User: The target is an XRE family transcriptional regulator from Alicyclobacillus, possibly just one domain of it, and the binder is an antibody Fv.

Target: MSGVRTKLVEARGDKPRSLVARELGITPQALGMIERGQRTPRFSLMQKIADYYGKSVDELFREEHSTCP

Starting binder: VH: QVQLQESGPGLVKPSETLSLTCTVSGYSISRGGYWGWIRQPPGKGLEWIGSIEGSGSTYYNPSLKTRVTISVDTSKNQFSLKLSSVTAADTAVYYCAREQAPNPDDPYFSTGGFEIWGQGTMVTVSS VL: QSALTQPPSASGSPGQSVTISCTGTSSVFGSYIYVSWYQQHPGKAPKLMIYEDSKRPSGVPDRFSGSKSGNTASLTVSGLQAEDEADYYCSSNPLSGREVFGGGTKLTVL

Folding the sequences together gives this model.
């Protein structure tokens, strides 16, 4: 598994993906793909996600060389 | 088939405003997308000027930010460039371009590439 | 000056392979999301050859391939043909929402 955006998963925490997706105006499937690194949002959506979590775009979306088990 | 066509004056006097329009056919800008202006001085490389999303969000090259405005007119299916206070350094071929979305029904995602380009229009800044 | 560095020229003989590099600084690469490559013939608009680091748009031959490792992206053109003689630009879309083009590489087919 490659490209999981662990900072996004951590920021959502225990909240249901469906709830967060509704607040962001996207589908739960789209949010899931973003979190798993399968799709990259346009910068306006990145900023909306960052504003929702009270964090910076760089903090949430900075590419990590993650080791997926 | 999506097509882009630049239009505007080919000659602009120093200190005045360069104004160009990109007419889009085959796709409605109001459906989303990422629409850019790129320029190329004669014999030189490509320089991104700025972009606008179909929603109205704008992004500008920091080196030009104080002089550039990009806007969209959804009723005419056009997006436009204004570059103020031009000098000879702004002489270039100006291109409009559209980024391909990974899924045409989902405008929120990016591929990072401009796939569809206009033919370009030469703008000369000269007194 | 571009934040992405390309060699100003490259060359190869017909049938051979050439690799063009695109290097970002370490301070910039943490912001990059995807690298794209463009081909430009004289007097023509750029044509997208590679997007998302390594994917080809429909109609681009598979002899054009892209890769990215660390701070360097590469475009490899195999089976060189005369029509491959052109300028090639890399580009990236940093997380700051700012597009960046490399300075370009003139590819000559000998």
């Amino acid at each position: 598994m490659s490209g999981v955006r662990t900072k996004l998963v951590e920021a959502r925490g225990d909240k249901p993906r469906s709830l967060v997706a509704r607040e962001l105006g996207i589908t739960p499937q789209a949010l899931g793909m973003i979190e798993r690194g399968q799709r990259t949002p346009r910068f306006s959506l990145m900023q909306k996600i960052a504003d929702y979590y009270g964090k910076s775009v760089d903090e949430l979306f900075r590419e990590e060389h993650s080791t997926c088990p | 088939q999506v097509q882009l066509q630049e239009s505007g004056p080919g000659l602009v006097k120093p200190s005045e405003t360069l104004s160009l329009t990109c007419t889009v056919s085959g796709y409605s800008i109001s459906r989303g997308g990422y629409w850019g202006w790129i320029r190329q001085p004669p014999g030189k490389g490509l320089e991104w000027i700025g972009s606008i999303e179909g929603s109205g969000s704008t992004y500008y090259n920091p080196s030009l930010k104080t002089r550039v405005t990009i806007s969209v007119d959804t009723s005419k299916n056009q997006f436009s460039l204004k570059l103020s206070s031009v000098t000879a350094a702004d002489t270039a071929v100006y291109y409009c371009a559209r980024e391909q979305a990974p899924n045409p029904d989902d405008p929120y995602f990016s591929t990072g590439g401009f796939e569809i380009w206009g033919q370009g229009t030469m703008v000369t800044v000269s007194s | 000056q571009s934040a992405l560095t390309q060699p100003p020229s490259a060359s190869g003989s017909p049938g051979q392979s050439v690799t063009i590099s695109c290097t970002g600084t370490s301070s910039v690469f943490g912001s990059y999301i995807y690298v794209s490559w463009y081909q430009q013939h004289p007097g023509k608009a750029p044509k997208l050859m590679i997007y998302e680091d390594s994917k080809r748009p429909s109609g681009v031959p598979d002899r054009f391939s892209g890769s990215k490792s660390g701070n360097t992206a590469s475009l490899t053109v195999s089976g060189l043909q005369a029509e491959d003689e052109a300028d090639y630009y890399c580009s990236s879309n940093p997380l700051s929402g700012r597009e960046v083009f490399g300075g370009g590489t003139k590819l000559t087919v000998l």

Where is the site?

Model: It spans the target's loop from Arg39 to Arg42, helical residues including Ala30, Met33, Ile34, Phe43 to Met46, Val57 and Phe61, and the loop residues Arg62 and Glu63. All structures and binding outcomes here are computed, not measured. HC and LC mark the binder's heavy and light chains, each numbered sequentially.

User: HC Y108M changes a CDR-H3 tyrosine that lies against target Ile26 and Leu45 and shares a backbone hydrogen bond with Arg42. Does it weaken predicted binding?

Model: No, it strengthens it, and this design becomes the incumbent. Methionine keeps those contacts, while HC Pro102 now meets target Arg39, and hydrogen bonds link HC Glu53 to the target's Ser44 backbone and LC Gly30 to target Arg62. A flexible hydrophobic side chain may let the loop settle better.

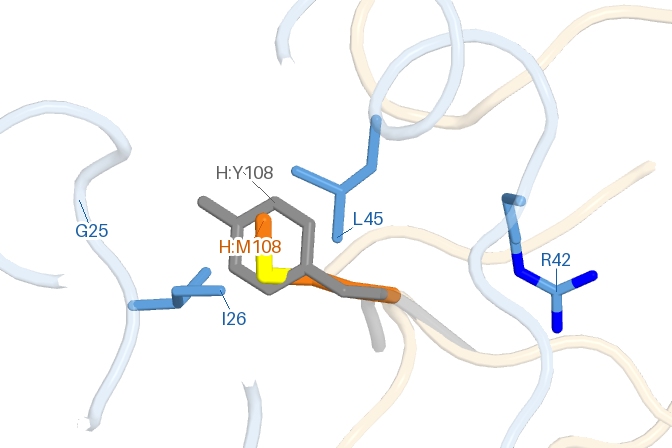
HC Y108M, with the old side chain gray, the new one orange, and target Gly25, Ile26, Arg42 and Leu45 blue. Throughout, dashed lines are the polar contacts of just the one model drawn; the discussion ignores those that don't recur across predictions.

User: HC Ser110, in CDR-H3, touches target Arg42 and bonds backbone to backbone with Thr40. Would HC S110Y bind any differently from the incumbent?

Model: Yes, far more weakly, by prediction. No reliable bound arrangement emerges, so the new contacts are unknown. The ring may crowd the target's loop.

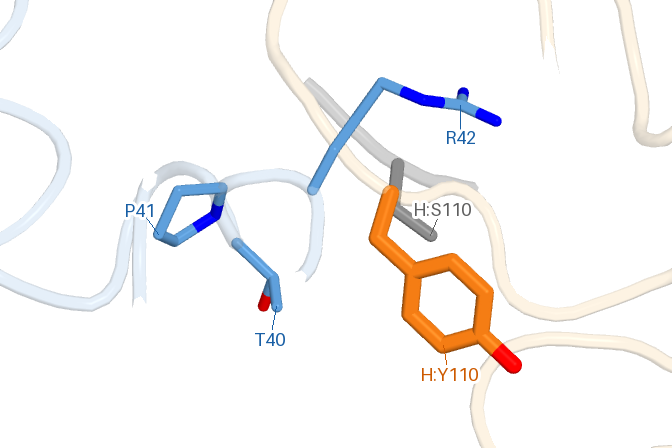
HC S110Y beside target Thr40, Pro41 and Arg42.

User: HC S110Y + LC N93S also changes a CDR-L3 asparagine with no lasting target contact. Is that a gain, a loss or neutral?

Model: A large predicted loss, again without a dependable structure. The LC edit evidently cannot offset the tyrosine.

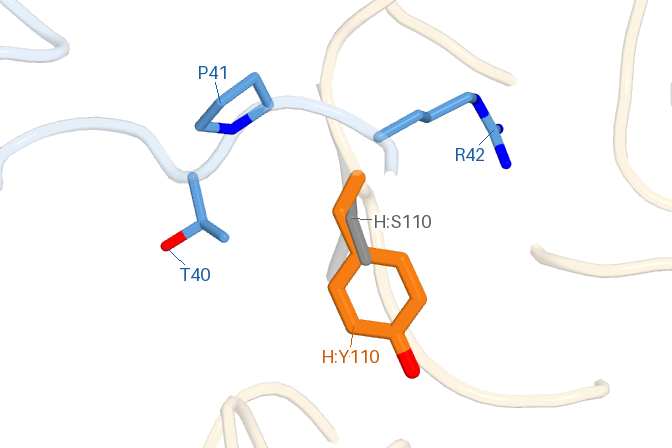
HC S110Y, from the paired design, near target Thr40, Pro41 and Arg42.

User: HC Tyr59, in CDR-H2, rests against target Phe43. Does HC Y59R make a weaker binder?

Model: Yes, it is predicted to be much weaker, and its placement is uncertain. Trading an aromatic partner for a charged one probably suits the phenylalanine poorly.

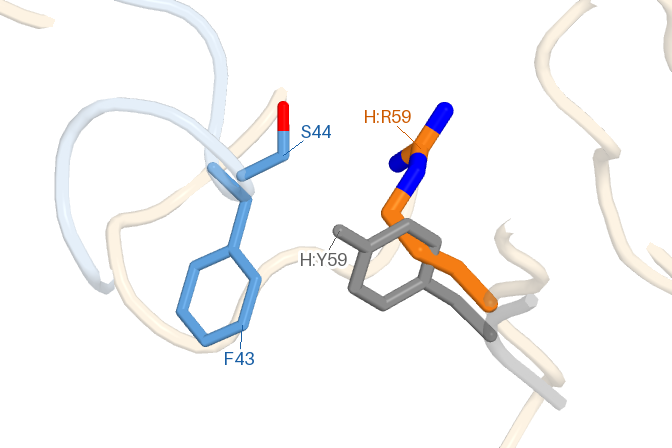
HC Y59R with target Phe43 and Ser44.

User: HC Gly33, in CDR-H1, only grazes target Arg42. Would HC G33S bind any differently?

Model: Yes, modelled binding is far weaker, with no trustworthy complex. So light a contact doesn't explain that; perhaps the loop needs glycine's small size or backbone freedom.

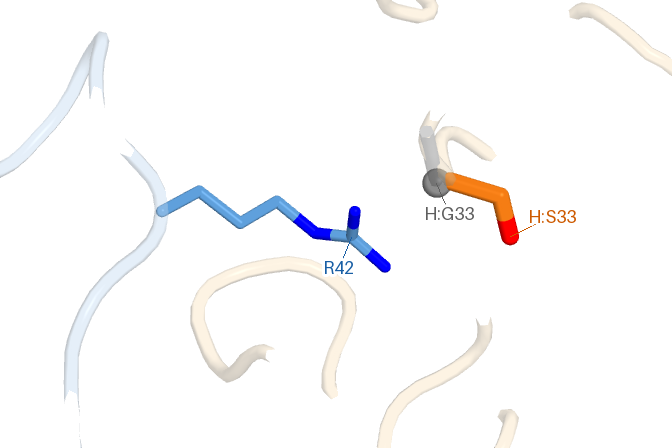
HC G33S near target Arg42.

User: HC G33Y + HC P102D changes that glycine and the CDR-H3 proline lying against target Arg39. How would you label it?

Model: A large predicted loss, with the interface unresolved. Added bulk or the loss of proline's rigidity could be responsible, but this design cannot separate them.

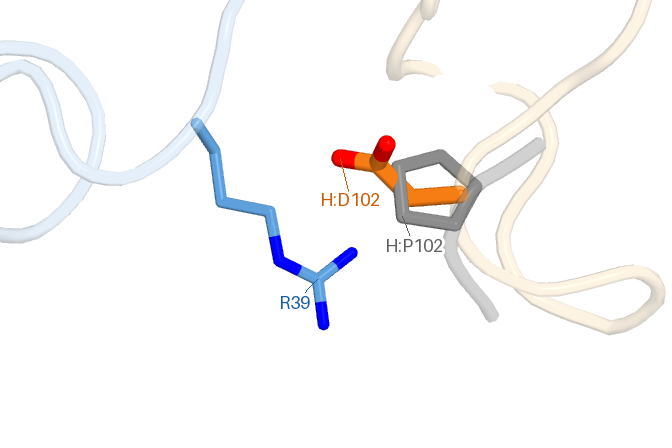
HC P102D beside target Arg39.

User: Does HC S110W, replacing the serine next to target Thr40 and Arg42, weaken binding?

Model: Yes, greatly, in the prediction. The binder finds no convincing position, plausibly because tryptophan is too bulky where the backbones meet.

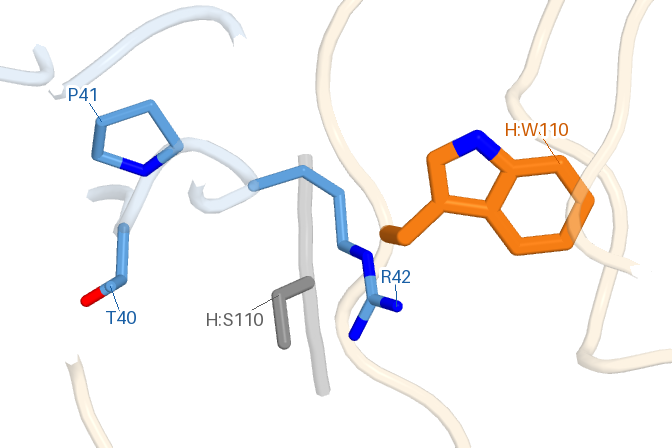
HC S110W with target Thr40, Pro41 and Arg42.

User: HC Tyr34, in CDR-H1, contacts target Arg42, while LC Tyr34, in CDR-L1, touches and hydrogen-bonds to target Thr40. Would HC Y34S + LC Y34H bind any differently?

Model: No, predicted binding is essentially unchanged, so the incumbent stays. Both replacements keep those contacts, and LC Gly30 trades its bond to target Arg62 for one to the Glu63 backbone. Neither tyrosine seems essential, though opposing effects could cancel.

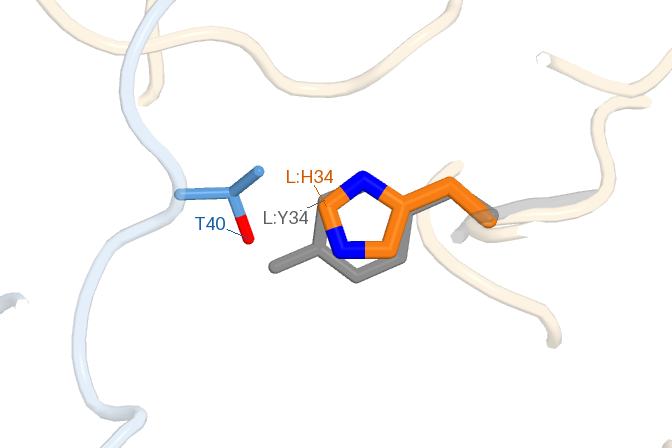
LC Y34H beside target Thr40.

User: Label HC S110N, another edit of the serine by target Thr40 and Arg42: gain, loss or neutral?

Model: Loss, and a large one as computed. There is no reliable structure to inspect, but staying polar is apparently not enough; even modest extra bulk may matter.

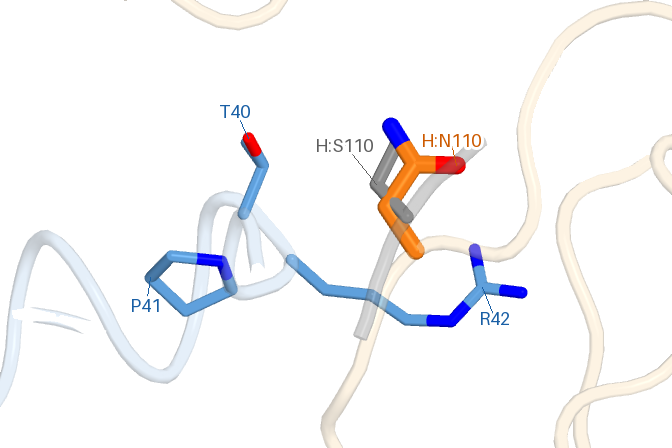
HC S110N near target Thr40, Pro41 and Arg42.

User: Does HC Y34P, at the tyrosine against target Arg42, make a weaker binder?

Model: Yes, a far weaker one is predicted, with no settled placement. Serine is tolerated here in a paired design, so the likely trouble is proline's constrained backbone and missing amide hydrogen.

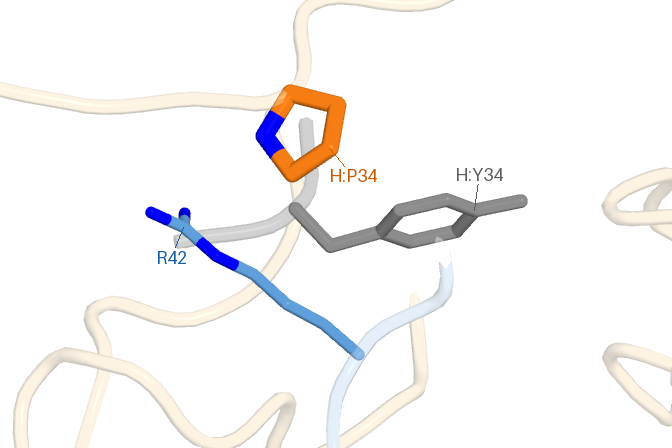
HC Y34P beside target Arg42.

User: HC D106E + LC N93S changes residues in CDR-H3 and CDR-L3, neither in steady contact with the target. Would it bind any differently?

Model: Yes, far more strongly by prediction, and both edits enter the incumbent. HC Glu106 forms a salt bridge with target Arg39, LC Ser93 makes no consistent contact, and LC Gly30 loses its bond to target Arg62. Glutamate's extra carbon plausibly brings the charge within reach, although neither edit is tested alone.

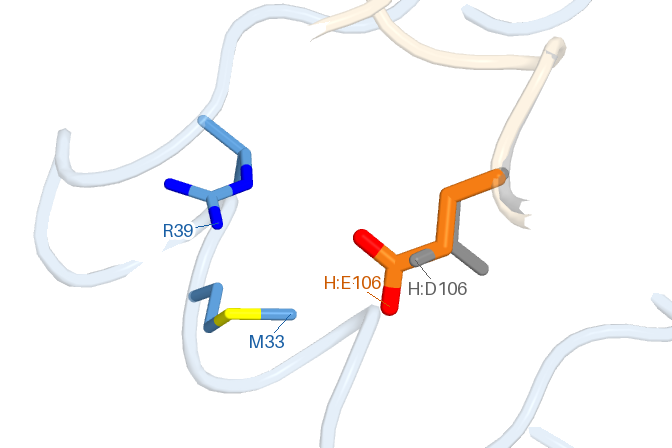
HC D106E with target Met33 and Arg39.

User: HC Q100D + HC S110Y changes a CDR-H3 glutamine that brushes target Arg42, plus the serine by Thr40 and Arg42. Gain, loss or neutral?

Model: A predicted loss. HC Asp100 makes a backbone hydrogen bond to target Arg42. HC Tyr110 keeps serine's contacts and also presses on target Thr40, while LC Ile33 leaves target Met46. Fitting the ring in may displace the light chain.

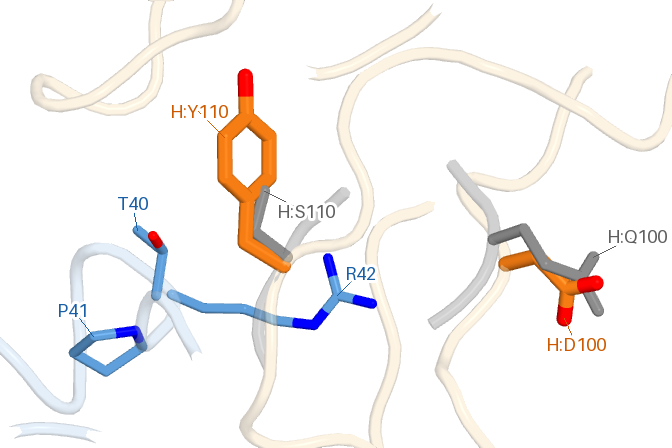
HC Q100D + HC S110Y near target Thr40, Pro41 and Arg42.

User: Does HC S110D, putting an acid in place of that serine beside target Thr40 and Arg42, weaken binding?

Model: Yes, computed binding falls sharply. Aspartate keeps serine's contacts and leans on target Thr40; LC Leu95 gains target Asp58, and HC Pro102 loses target Arg39. These shifts hardly explain the size of the drop. Confining a larger, charged group may cost more than the nearby arginine repays.

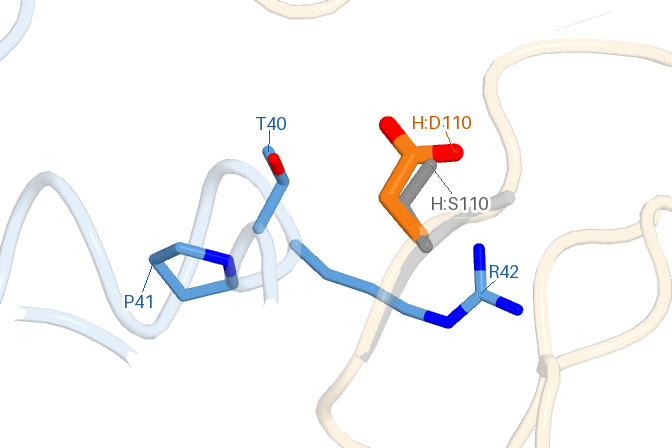
HC S110D beside target Thr40, Pro41 and Arg42.

User: HC S110N + LC G97T changes the same serine and a CDR-L3 glycine that skims target Phe43. Would binding differ?

Model: Yes, it is expected to be far weaker, and no credible complex forms in the prediction. HC S110N alone is damaging in an earlier background, so it may suffice here; the threonine's effect is unknown.

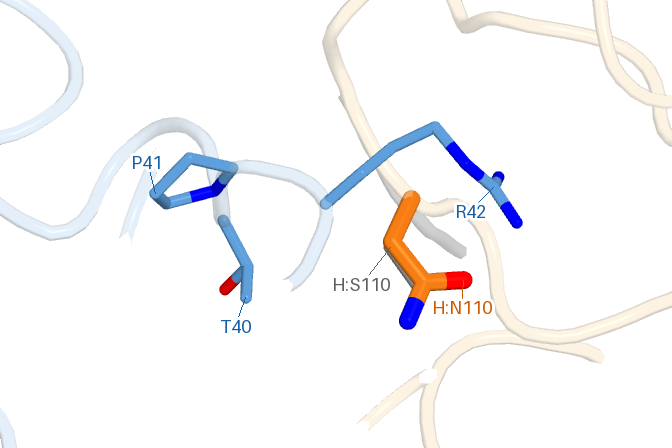
HC S110N, from the paired design, with target Thr40, Pro41 and Arg42.

User: HC Glu99, in CDR-H3, forms a salt bridge with target Arg42. What label does HC E99R get?

Model: A large predicted loss. Its contacts are uncertain, but reversing the charge probably turns attraction to that arginine into repulsion.

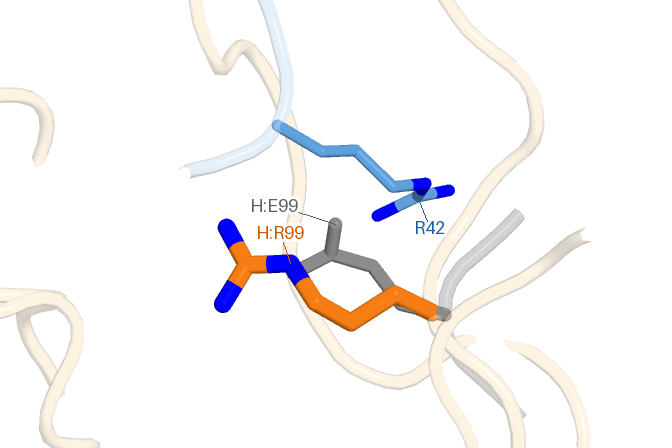
HC E99R, laid onto the earlier design's pose, near target Arg42.

User: Does HC Q100D alone, at the glutamine brushing target Arg42, make a weaker binder?

Model: No, a stronger one is predicted, and it becomes the incumbent. Aspartate still only grazes target Arg42, and LC Ile33 loses contact with target Thr40, so contacts don't explain the gain. Extra negative charge may favor this arginine-bearing loop from a distance. The result also points to tyrosine as the liability in HC Q100D + HC S110Y.

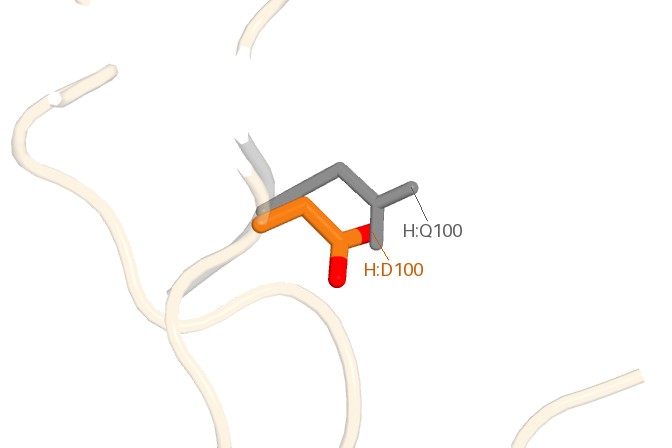
HC Q100D, with no target residue close enough to draw.

User: Would HC G33Y alone, at the glycine grazing target Arg42, bind any differently from the incumbent?

Model: Yes, much more weakly as modelled. Tyrosine makes only marginal contact with target Arg42, and HC Glu53 stops resting against that arginine. As with serine, adding a side chain may distort the surrounding loops.

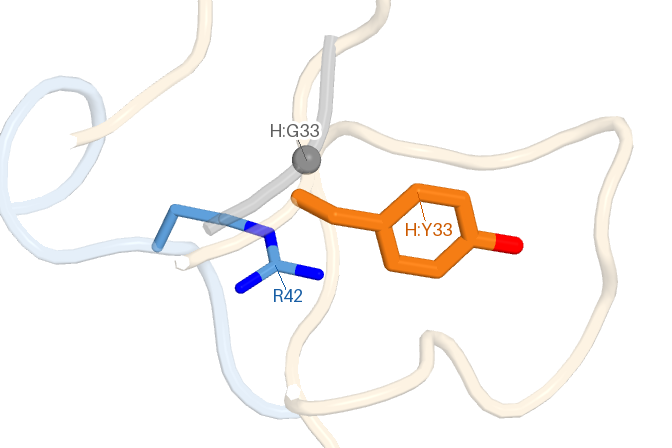
HC G33Y beside target Arg42.

User: HC Phe109, in CDR-H3, nestles against target Ala30, Met33, Ile34 and Arg39, with a backbone hydrogen bond to Arg42. Is HC F109L a gain, a loss or neutral?

Model: A large predicted loss. Leucine keeps the bond and reaches target Ile34 and Arg39, but loses Ala30 and Met33. It probably cannot fill this hydrophobic patch as the ring does.

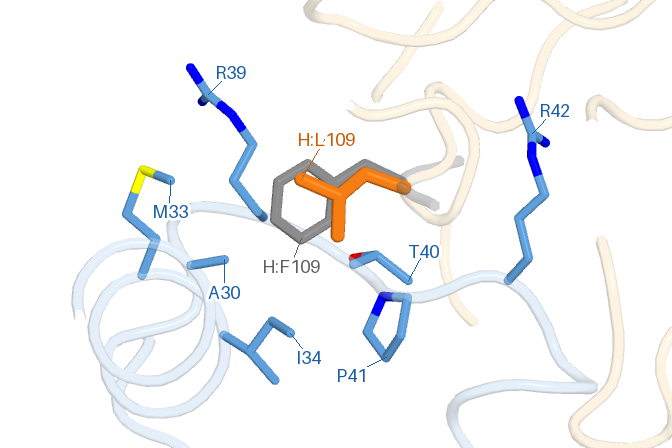
HC F109L among target Ala30, Met33, Ile34 and Arg39 to Arg42.

User: Which design is best overall?

Model: The one carrying HC Q100D + HC D106E + HC Y108M + LC N93S. It is predicted to bind far better than the start, with moderate confidence in its interface.

Final binder: VH: QVQLQESGPGLVKPSETLSLTCTVSGYSISRGGYWGWIRQPPGKGLEWIGSIEGSGSTYYNPSLKTRVTISVDTSKNQFSLKLSSVTAADTAVYYCAREDAPNPDEPMFSTGGFEIWGQGTMVTVSS VL: QSALTQPPSASGSPGQSVTISCTGTSSVFGSYIYVSWYQQHPGKAPKLMIYEDSKRPSGVPDRFSGSKSGNTASLTVSGLQAEDEADYYCSSSPLSGREVFGGGTKLTVL

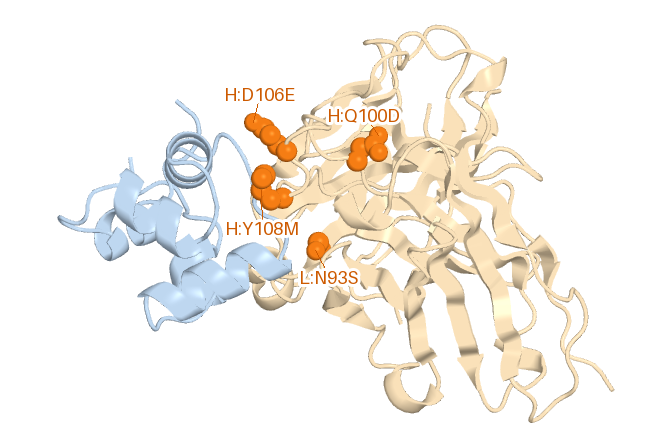
The final complex, with the target pale blue, the binder pale orange and the changed side chains as orange spheres.

User: What does this target want from a binder?

Model: The predictions favor an acidic CDR-H3 running closely along the target's loop. HC Glu99 pairs with target Arg42, HC Glu106 reaches target Arg39, and HC Asp100 adds negative charge. The backbone from HC Pro107 to Ser110 hydrogen-bonds to target Arg42 and Thr40. Within that stretch, the preference is for flexible methionine at HC 108 against target Leu45, phenylalanine at HC 109 over target Ala30, Met33 and Ile34, and small serine at HC 110.

Around this core, the modelled interface sets aromatic HC Tyr59 against target Phe43 and a hydrogen-bonding ring at LC 34 against target Thr40. HC Glu53 bonds to target Ser44, LC Ile33 and Leu95 cover the hydrophobic surface around target Met46, and LC Ser31 and Lys68 engage target Arg62 and Glu63, though no edit tests these positions.

The predictions disfavor larger residues at HC 110 or HC 33, proline at HC 34, arginine at HC 59 or HC 99, and trading the ring at HC 109 for leucine.